The target is a virulence factor from Capnocytophaga, possibly a single domain of it, and the binder is an antibody Fv with a heavy and a light chain. All the structures and binding effects described here are computed, and none has been measured in a laboratory.

Target sequence: MYAILFDIEPSVAEQNCGVPYNQVSDKITELLQGYDFVQEQEGVYFSKTASKQETINAIEALSQKDWFLLSVKKVQTFKIENWNDFTPQIDKKMQEVVFQISR

Starting design: VH: QVQLVQSGAEVKKPGSSVKVSCKASGGTFSNAVFNWVRQAPGQGLEWMGGIIPLIDTANYAQKFQGRVTITADKSTSTAYMELSSLRSEDTAVYYCARRELSPEDDYDRLDVWGQGTTVTVSS VL: QSVLTQPPSASGTPGQRVTISCSGSSSILEVVIINWYQQLPGTAPKLLIYDNNKRPSGVPDRFSGSKSGTSASLAISGLQSEDEADYYCAAYIGIENIWVFGGGIKLTVL

Modelled complex:
Amino acid sequence: MYAILFDIEPSVAEQNCGVPYNQVSDKITELLQGYDFVQEQEGVYFSKTASKQETINAIEALSQKDWFLLSVKKVQTFKIENWNDFTPQIDKKMQEVVFQISR
Amino acid sequence: QVQLVQSGAEVKKPGSSVKVSCKASGGTFSNAVFNWVRQAPGQGLEWMGGIIPLIDTANYAQKFQGRVTITADKSTSTAYMELSSLRSEDTAVYYCARRELSPEDDYDRLDVWGQGTTVTVSS
Amino acid sequence: QSVLTQPPSASGTPGQRVTISCSGSSSILEVVIINWYQQLPGTAPKLLIYDNNKRPSGVPDRFSGSKSGTSASLAISGLQSEDEADYYCAAYIGIENIWVFGGGIKLTVL
């Protein structure tokens, strides 16, 4: 499984591109969906199916875009052996603790 | 309609430097990429480097790294390319070319070219 | 820098269809945009085809571009004597932040 991570400062992107940041972030999400990358959180995209070369191609496609060139500070990729999302378990436990305390 | 007008022809001695100017009119200067492309007699096009005036960021072809400096002056809408330590093989026509920046769309092309500046390096 | 490779020359006769090639690796040609430039003798290059296959205003529809696999092509139908020029393919390589030009092809109209 491959991930693409990028760092964009919203105010810099808006200043350089002349558009609201959500338009830049939406363009990234739409482009990367075409390469089988799905957003997990802001600036983090995963693909279960993309090869290393397809991941590099996705990054090159982003790099062809002026709005990406004007916005991005960092672009990185990782091969991920195992990925786990513990948010559902942690959030559920925190709700149970708050309920018990408020009683 | 953007136009690029370059400085006139120059004759230089080996070891000297040349600075070519490229004045833009009829469009926004900061919102473009200005590229420098040279062509030696009977040869093809060779990219040297470019600058984005908006963010004052220049990049250079590896072949010219350390010898070329590309700058932009927003107040005069003028891009500059300076090539140092000139050799006879630097005899060429030097073009400036604009790449259109489009935050809304993809316009990756060199859409406007200057008339060219002939630089002759001879003893 | 042989990222984009072109044959050195081509020829044709008036009225003929000619195809000018530009070769590169599949990783380059799959994702980068190919542009074509025409350079008439003694003049600056002029944008002929952009976005792989689109014509700027003023470029006749007998000029067409295409891109497939490891190759990009410029086709000229109804060849005319004024089409005698040098033709360059070019691309911006975003990961490297560079422009690359093919070596150019001299088209002779016989």

Numbering runs sequentially along each chain and follows no antibody scheme. Binder residues are marked heavy or light, and unmarked residues belong to the target.

In the starting design, CDR-H3 gathers around target Asp66: heavy Arg99 forms a salt bridge with it, heavy Leu101 rests against it, and heavy Ser102 adds a backbone hydrogen bond. Heavy Asp106 pairs with Lys65, heavy Pro103 meets Cys17, and heavy Leu54 in CDR-H2 lies against Asn16.

The light chain follows a target helix. In CDR-L1, light Glu30 hydrogen-bonds to Asn57, while light Val31 and light Val32 cover Asn57, Glu60 and Gln64 between them. CDR-L3 makes backbone hydrogen bonds from light Tyr92 to Gln64, and from light Gly94 and light Ile95 to Glu60. Each mutant is made from and compared with the parent sequence, meaning the best design so far.

What follows from two conservative mutations, heavy p.Ile55Val + heavy p.Arg99Lys?

Result: The predicted effect is strongly negative. In the parent sequence, heavy Ile55 in CDR-H2 only grazes Asn16, while heavy Arg99 pairs with Asp66. The mutant cannot be placed reliably on the target. Lysine keeps the charge but lacks arginine's reach and forked hydrogen-bonding group, which may matter here, though neither mutation is tested alone.

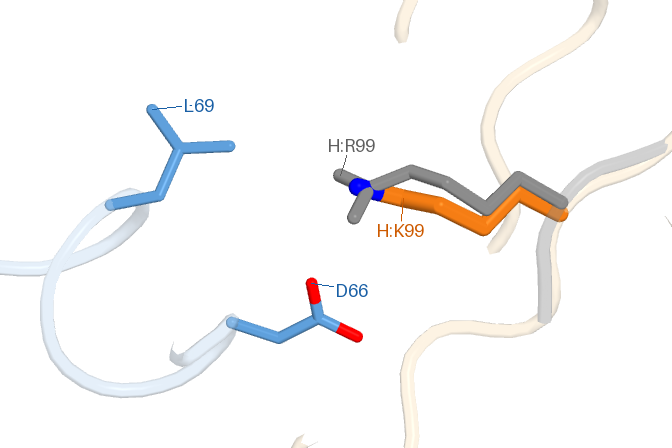
Heavy p.Arg99Lys is laid onto the parent pose, with the old side chain gray, the new one orange, and target Asp66 and Leu69 blue. Throughout, dashed lines are the polar contacts of just the one model drawn; the text goes by what most predictions agree on, which may be fewer bonds.

How does the CDR-H3 mutation heavy p.Pro103Phe fare?

Result: This mutant is predicted to bind more tightly and becomes the parent sequence. Proline reaches only Cys17, whereas phenylalanine also meets Val19, Gln23, Val24, Lys27 and Trp67. The ring probably fills a largely nonpolar patch that proline is too small to cover.

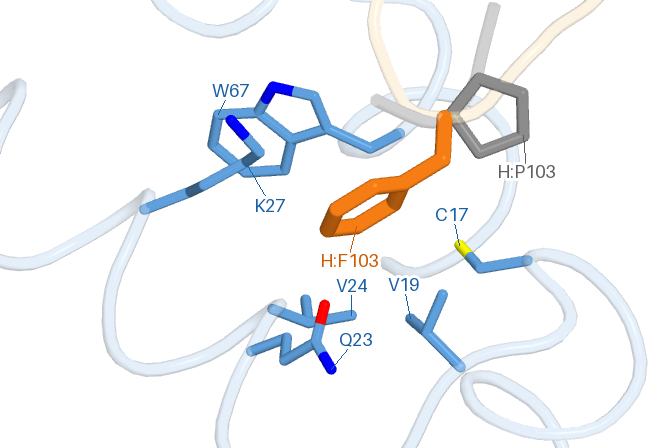
Heavy p.Pro103Phe is shown with target Cys17, Val19, Gln23, Val24, Lys27 and Trp67.

What about heavy p.Asp108Tyr + light p.Ile33Pro, in CDR-H3 and CDR-L1?

Result: The pair is expected to help, and both mutations are carried forward. Heavy Asp108 has no stable partner, but tyrosine lies against Gln64 and Asp66 and hydrogen-bonds to the latter's backbone and side chain. Light Pro33 gives up isoleucine's backbone hydrogen bond to Gln64 and merely brushes that residue.

Elsewhere, Leu70 trades heavy Leu101 for heavy Leu54 and heavy Ile55, heavy Phe103 leaves Val24, and heavy Tyr107 loses a backbone hydrogen bond to Asp66. The gain could come from the tyrosine, from proline stiffening its loop, or from both.

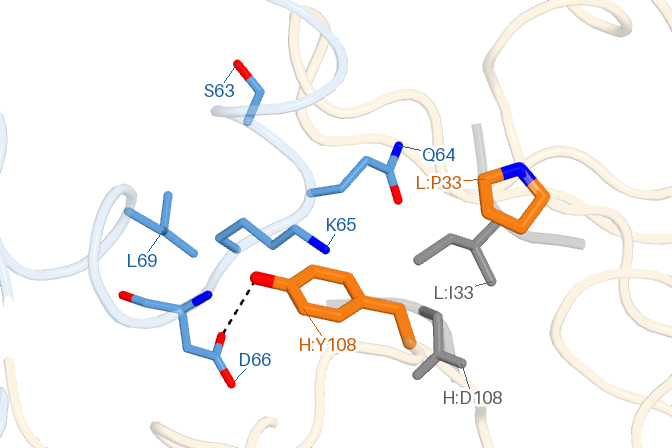
Heavy p.Asp108Tyr + light p.Ile33Pro appear beside target Gln64, Lys65 and Asp66.

Does shortening one side chain and lengthening another matter, as in heavy p.Ile52Val + heavy p.Asp106Glu?

Result: Binding is predicted to be weaker, so the parent sequence stays. Heavy position 52 in CDR-H2 exchanges a faint contact with Leu69 for one with Leu70. Heavy Glu106 keeps both the packing and the salt bridge with Lys65, so the contacts do not explain the loss.

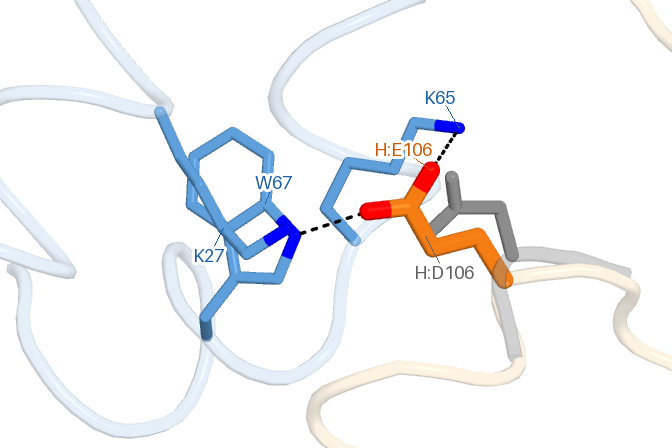
Heavy p.Asp106Glu is drawn with target Lys27, Lys65 and Trp67.

What does a polar side chain do in CDR-L1, with light p.Val31Gln?

Result: It is expected to hurt. Valine touches both Asn57 and Glu60, while glutamine keeps only Asn57, and heavy Tyr108 loses its hydrogen bond to the Asp66 backbone. A compact, branched side chain seems to fit this helix face better, even though its neighbours are polar.

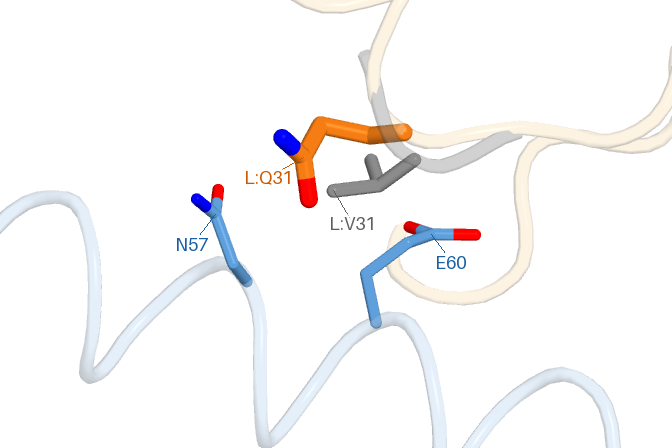
Light p.Val31Gln is shown beside target Asn57 and Glu60.

How does the design respond to heavy p.Tyr108Asn + light p.Gly94Arg?

Result: It is predicted to bind much more weakly. The mutations remove the ring lying on Gln64 and Asp66 and add a long side chain where the CDR-L3 backbone bonds to Glu60. Crowding there is plausible, but no dependable model of the complex emerges to show it.

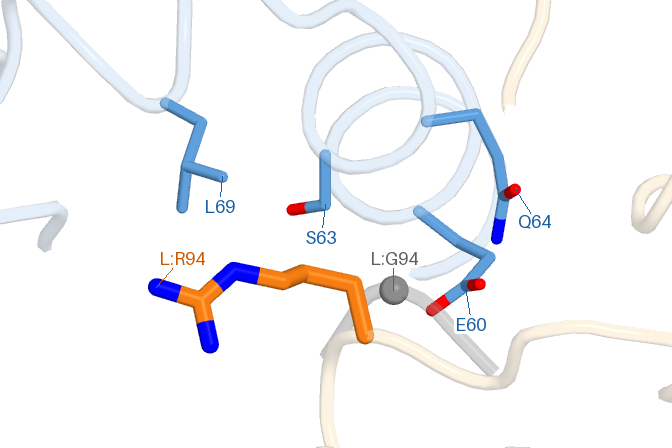
Light p.Gly94Arg appears with target Glu60, Ser63, Gln64 and Leu69.

What happens with two amide side chains, heavy p.Leu101Asn + light p.Gly94Gln?

Result: The predicted effect is large and negative, and the binding arrangement is uncertain. Asparagine may be a poor substitute for heavy Leu101 against Asp66. Alternatively, light position 94 may need glycine's small size or backbone freedom to approach Glu60.

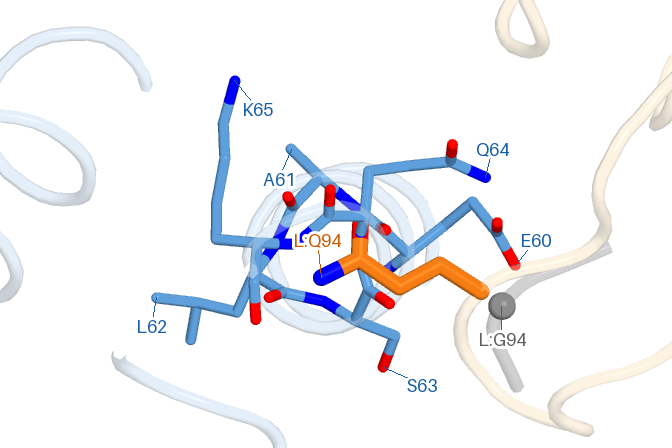
Light p.Gly94Gln is overlaid on the parent pose beside target Glu60 through Lys65.

Where does heavy p.Ser102Glu + heavy p.Tyr108Leu leave the design?

Result: Predicted binding is about unchanged, and the parent sequence is retained. Heavy Glu102 keeps the backbone hydrogen bond to Asp66. Heavy Leu108 still touches Gln64 but loses tyrosine's contacts with Asp66, while light Tyr92 picks up Leu69. The hydrogen bonds of heavy Tyr108 may therefore contribute little, unless the other changes compensate.

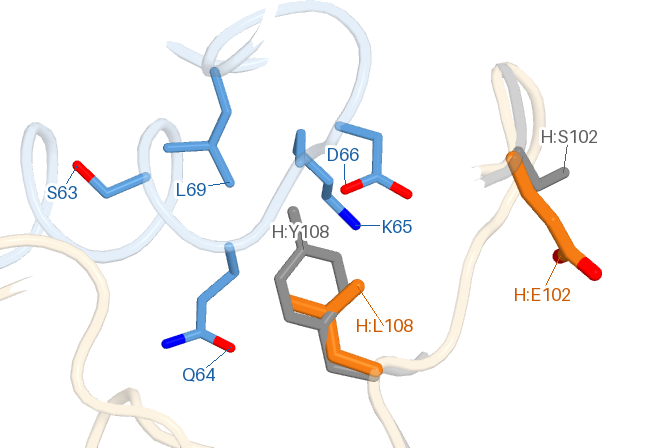
Heavy p.Ser102Glu + heavy p.Tyr108Leu are drawn near target Gln64, Asp66 and Leu69.

What is the effect of heavy p.Asp106Glu + light p.Ile95Arg?

Result: Together they are expected to hurt badly. Light Ile95 nestles against Ile59 and Glu60 and makes a backbone hydrogen bond to Glu60, and arginine replaces all of this with a salt bridge to Glu60. Heavy Glu106 keeps its charge pairing with Lys65 but not the packing. The binder shifts, gaining some nonpolar contacts while heavy Ser102 and heavy Tyr108 lose hydrogen bonds to Asp66. The new salt bridge apparently cannot make up for the disturbed fit.

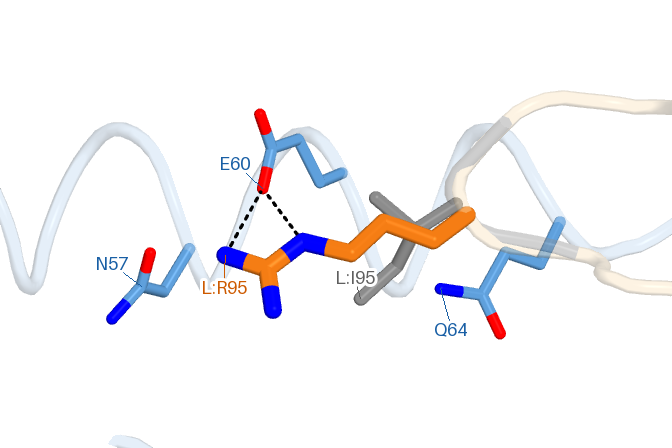
Light p.Ile95Arg is shown with target Asn57, Glu60 and Gln64, the parent binder laid onto the mutant pose.

How do heavy p.Phe103Leu + light p.Gly94Asn perform?

Result: Much weaker binding is predicted, with no trustworthy placement on the target. Leucine offers less surface than phenylalanine to Val19, Gln23, Lys27 and Trp67, and asparagine adds bulk beside Glu60. Either could be responsible.

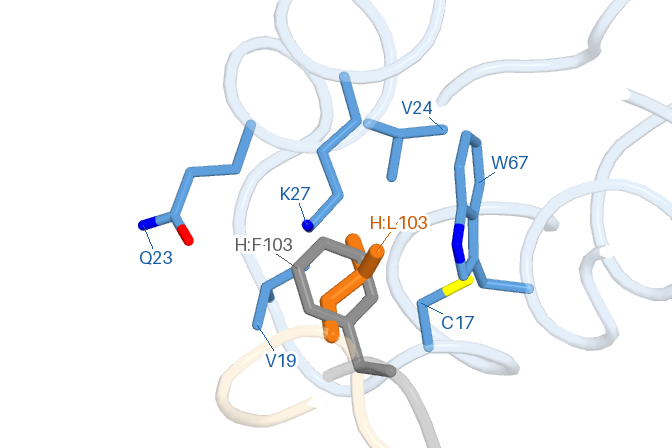
Heavy p.Phe103Leu appears among target Val19, Gln23, Lys27 and Trp67.

What if CDR-H3 takes two aspartates, through heavy p.Ser102Asp + heavy p.Tyr108Asp?

Result: The predicted effect is roughly neutral, and neither mutation is kept. Heavy Asp102 loses the backbone hydrogen bond to Asp66, and heavy Asp108 replaces tyrosine's contacts with a like charge near that residue. Heavy Leu54 also leaves Leu70. These costs may be offset as heavy Phe103 regains Val24 and forms a backbone hydrogen bond to Lys27, which also pairs with heavy Asp106. In this setting, tyrosine at heavy position 108 appears dispensable.

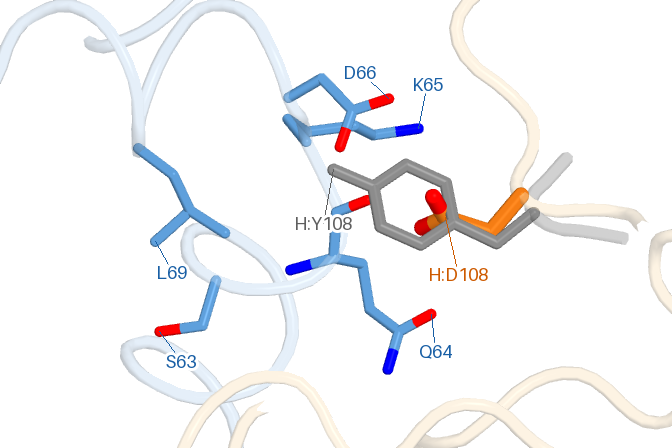
Heavy p.Tyr108Asp is drawn beside target Gln64, Lys65 and Asp66.

What comes of heavy p.Tyr108Thr + light p.Gly94His?

Result: The mutant is predicted to bind far more weakly. Its model is too uncertain to show what becomes of the contacts with Glu60, Gln64 and Asp66. Since heavy position 108 accepts leucine and aspartate in other mutants, losing light Gly94 is the likelier cause.

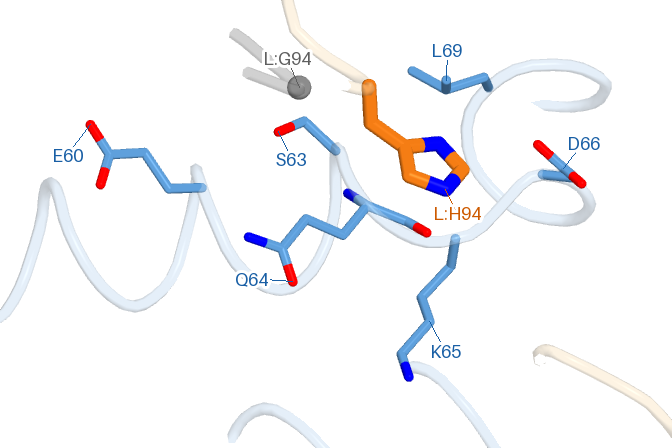
Light p.Gly94His is shown with target Glu60, Ser63, Gln64 and Leu69.

How do bulkier CDR-H3 side chains behave, in heavy p.Ser102Tyr + heavy p.Asp106Ile?

Result: They are expected to hurt considerably. Heavy Tyr102 preserves the backbone hydrogen bond to Asp66. Heavy Ile106 lies against Lys65 and Asp66 but cannot form aspartate's salt bridge, and heavy Leu54 loses Asn16. Depriving Lys65 of its charged partner is a reasonable explanation, although the tyrosine may contribute.

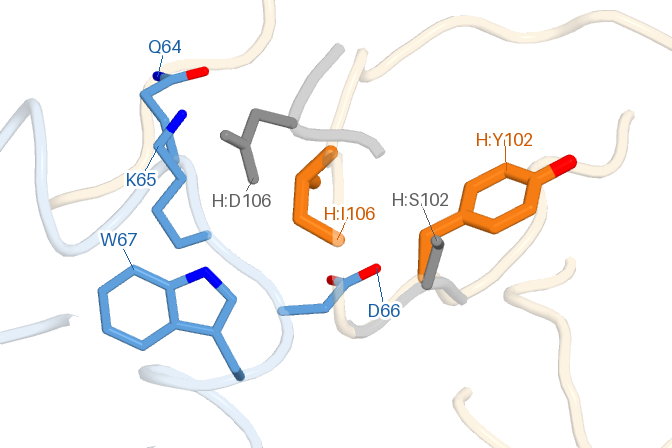
Heavy p.Ser102Tyr + heavy p.Asp106Ile appear with target Gln64, Lys65, Asp66 and Trp67.

What does light p.Ile95Asn do on its own?

Result: Its predicted effect is strongly negative. Asparagine gives up Ile59 and Glu60, including the backbone hydrogen bond, and settles against Gln64. The binder moves, and heavy Tyr108 swaps its hydrogen bonds to Asp66 for one to the Gln64 backbone. This single mutation suggests that the hydrophobic isoleucine holds CDR-L3 in register on the helix, which also fits the shift seen with arginine.

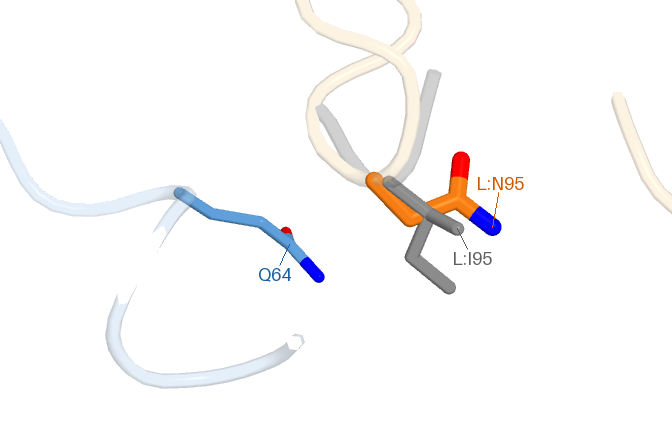
Light p.Ile95Asn is drawn with target Gln64, the parent binder laid onto the mutant pose.

What happens when heavy p.Phe103Leu + light p.Ile95Arg are combined?

Result: Predicted binding falls sharply, and the binder finds no convincing position. The mutant alters both the ring beside Trp67 and the isoleucine beside Ile59, so it may loosen the hydrophobic hold of both chains. Their shares of the loss cannot be separated.

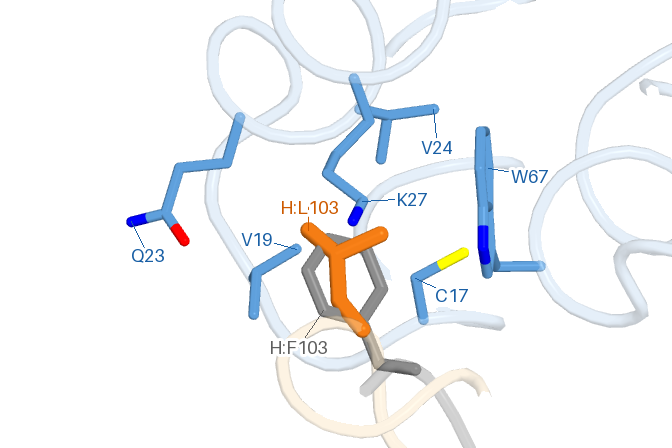
Heavy p.Phe103Leu is shown near target Cys17, Val19, Gln23, Val24, Lys27 and Trp67.

How does a nonpolar pair, heavy p.Leu101Ile + light p.Gly94Phe, compare?

Result: It is predicted to bind much more weakly, with no reliable new contacts to inspect. Isoleucine only moves the branch point of the side chain that meets Asp66, whereas phenylalanine adds a whole ring near Glu60. Every replacement of light Gly94 so far accompanies this outcome, which points to the glycine, although it is never changed alone.

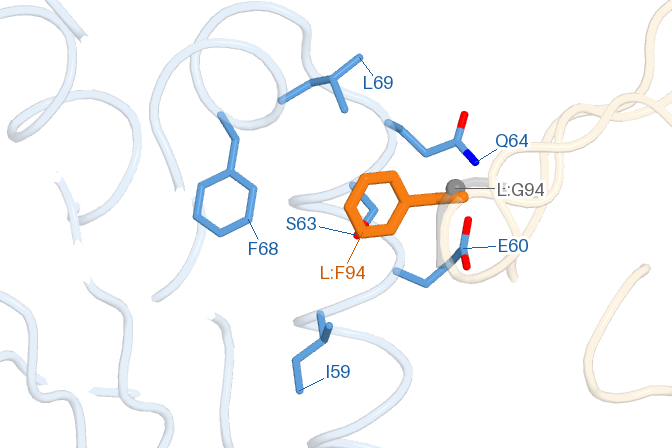
Light p.Gly94Phe is overlaid on the parent pose among target Ile59, Glu60, Ser63, Gln64, Phe68 and Leu69.

What do light p.Tyr92Arg + light p.Ile98Thr bring to CDR-L3?

Result: The predicted effect is positive, and both join the parent sequence. Light Arg92 keeps the backbone hydrogen bond to Gln64 and adds hydrogen bonds to the backbone of Ser63 and Gln64. Light position 98 has no lasting target contact before or after. Heavy Leu101 regains Leu70, while heavy Tyr108 loses a hydrogen bond to Asp66. Arginine suits the exposed carbonyls at a helix end, which may explain the gain, but an indirect effect of threonine remains possible.

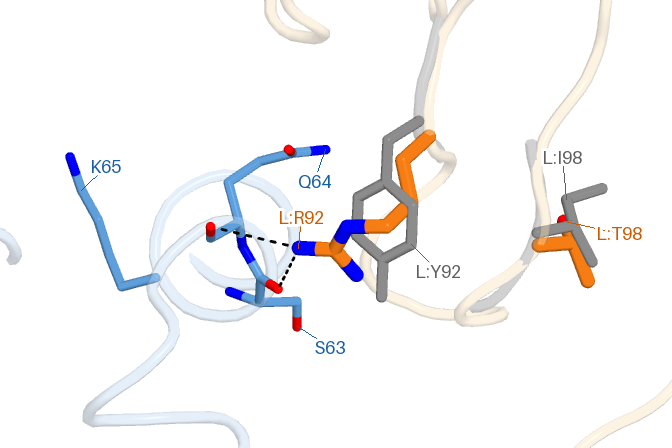
Light p.Tyr92Arg + light p.Ile98Thr appear with target Ser63, Gln64 and Lys65.

The best design overall carries heavy p.Pro103Phe + heavy p.Asp108Tyr + light p.Ile33Pro + light p.Tyr92Arg + light p.Ile98Thr. It is predicted to bind far more tightly than the start, and its interface is modelled with confidence.

Final design: VH: QVQLVQSGAEVKKPGSSVKVSCKASGGTFSNAVFNWVRQAPGQGLEWMGGIIPLIDTANYAQKFQGRVTITADKSTSTAYMELSSLRSEDTAVYYCARRELSFEDDYYRLDVWGQGTTVTVSS VL: QSVLTQPPSASGTPGQRVTISCSGSSSILEVVPINWYQQLPGTAPKLLIYDNNKRPSGVPDRFSGSKSGTSASLAISGLQSEDEADYYCAARIGIENTWVFGGGIKLTVL

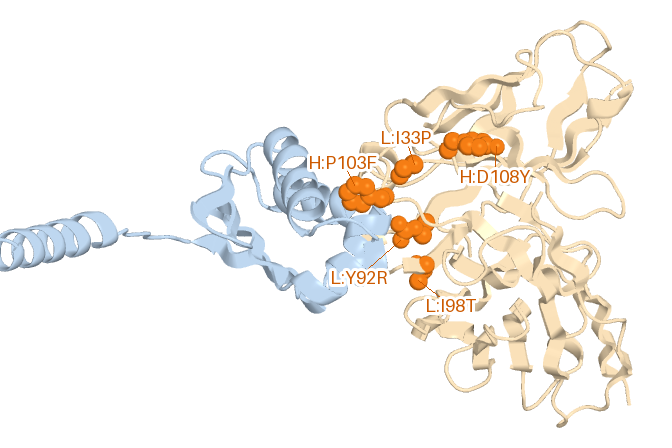
The whole final complex is shown with the target pale blue, the binder pale orange, and side chains that differ from the start as orange spheres.

Against this target, the predictions favor a hydrophobic anchor on each chain. One is an aromatic ring at heavy position 103, among Val19, Gln23, Val24, Lys27 and Trp67. The other is isoleucine at light position 95, against Ile59 and Glu60. Along that same helix they favor glycine at light position 94 and a compact valine at light position 31. Light Arg92 and light Pro33 sit by the helix end at Gln64, though each is supported only as half of a pair.

The predictions also favor keeping heavy Arg99 opposite Asp66 and acidic CDR-H3 residues near the target's lysines. Every mutant that replaces heavy Asp106 fares worse, always with a second mutation present, although the final model shows heavy Asp105 pairing with Lys27 and no longer shows the Lys65 bridge. Nonpolar side chains at heavy positions 52, 54, 55 and 101 cover Leu69 and Leu70, while heavy positions 102 and 108 appear more tolerant of change.

The changes to avoid are a side chain at light position 94, a polar or charged residue at light position 95, glutamine at light position 31, and a smaller residue in place of heavy Phe103. Even substitutions that preserve charge at heavy positions 99 and 106 call for caution.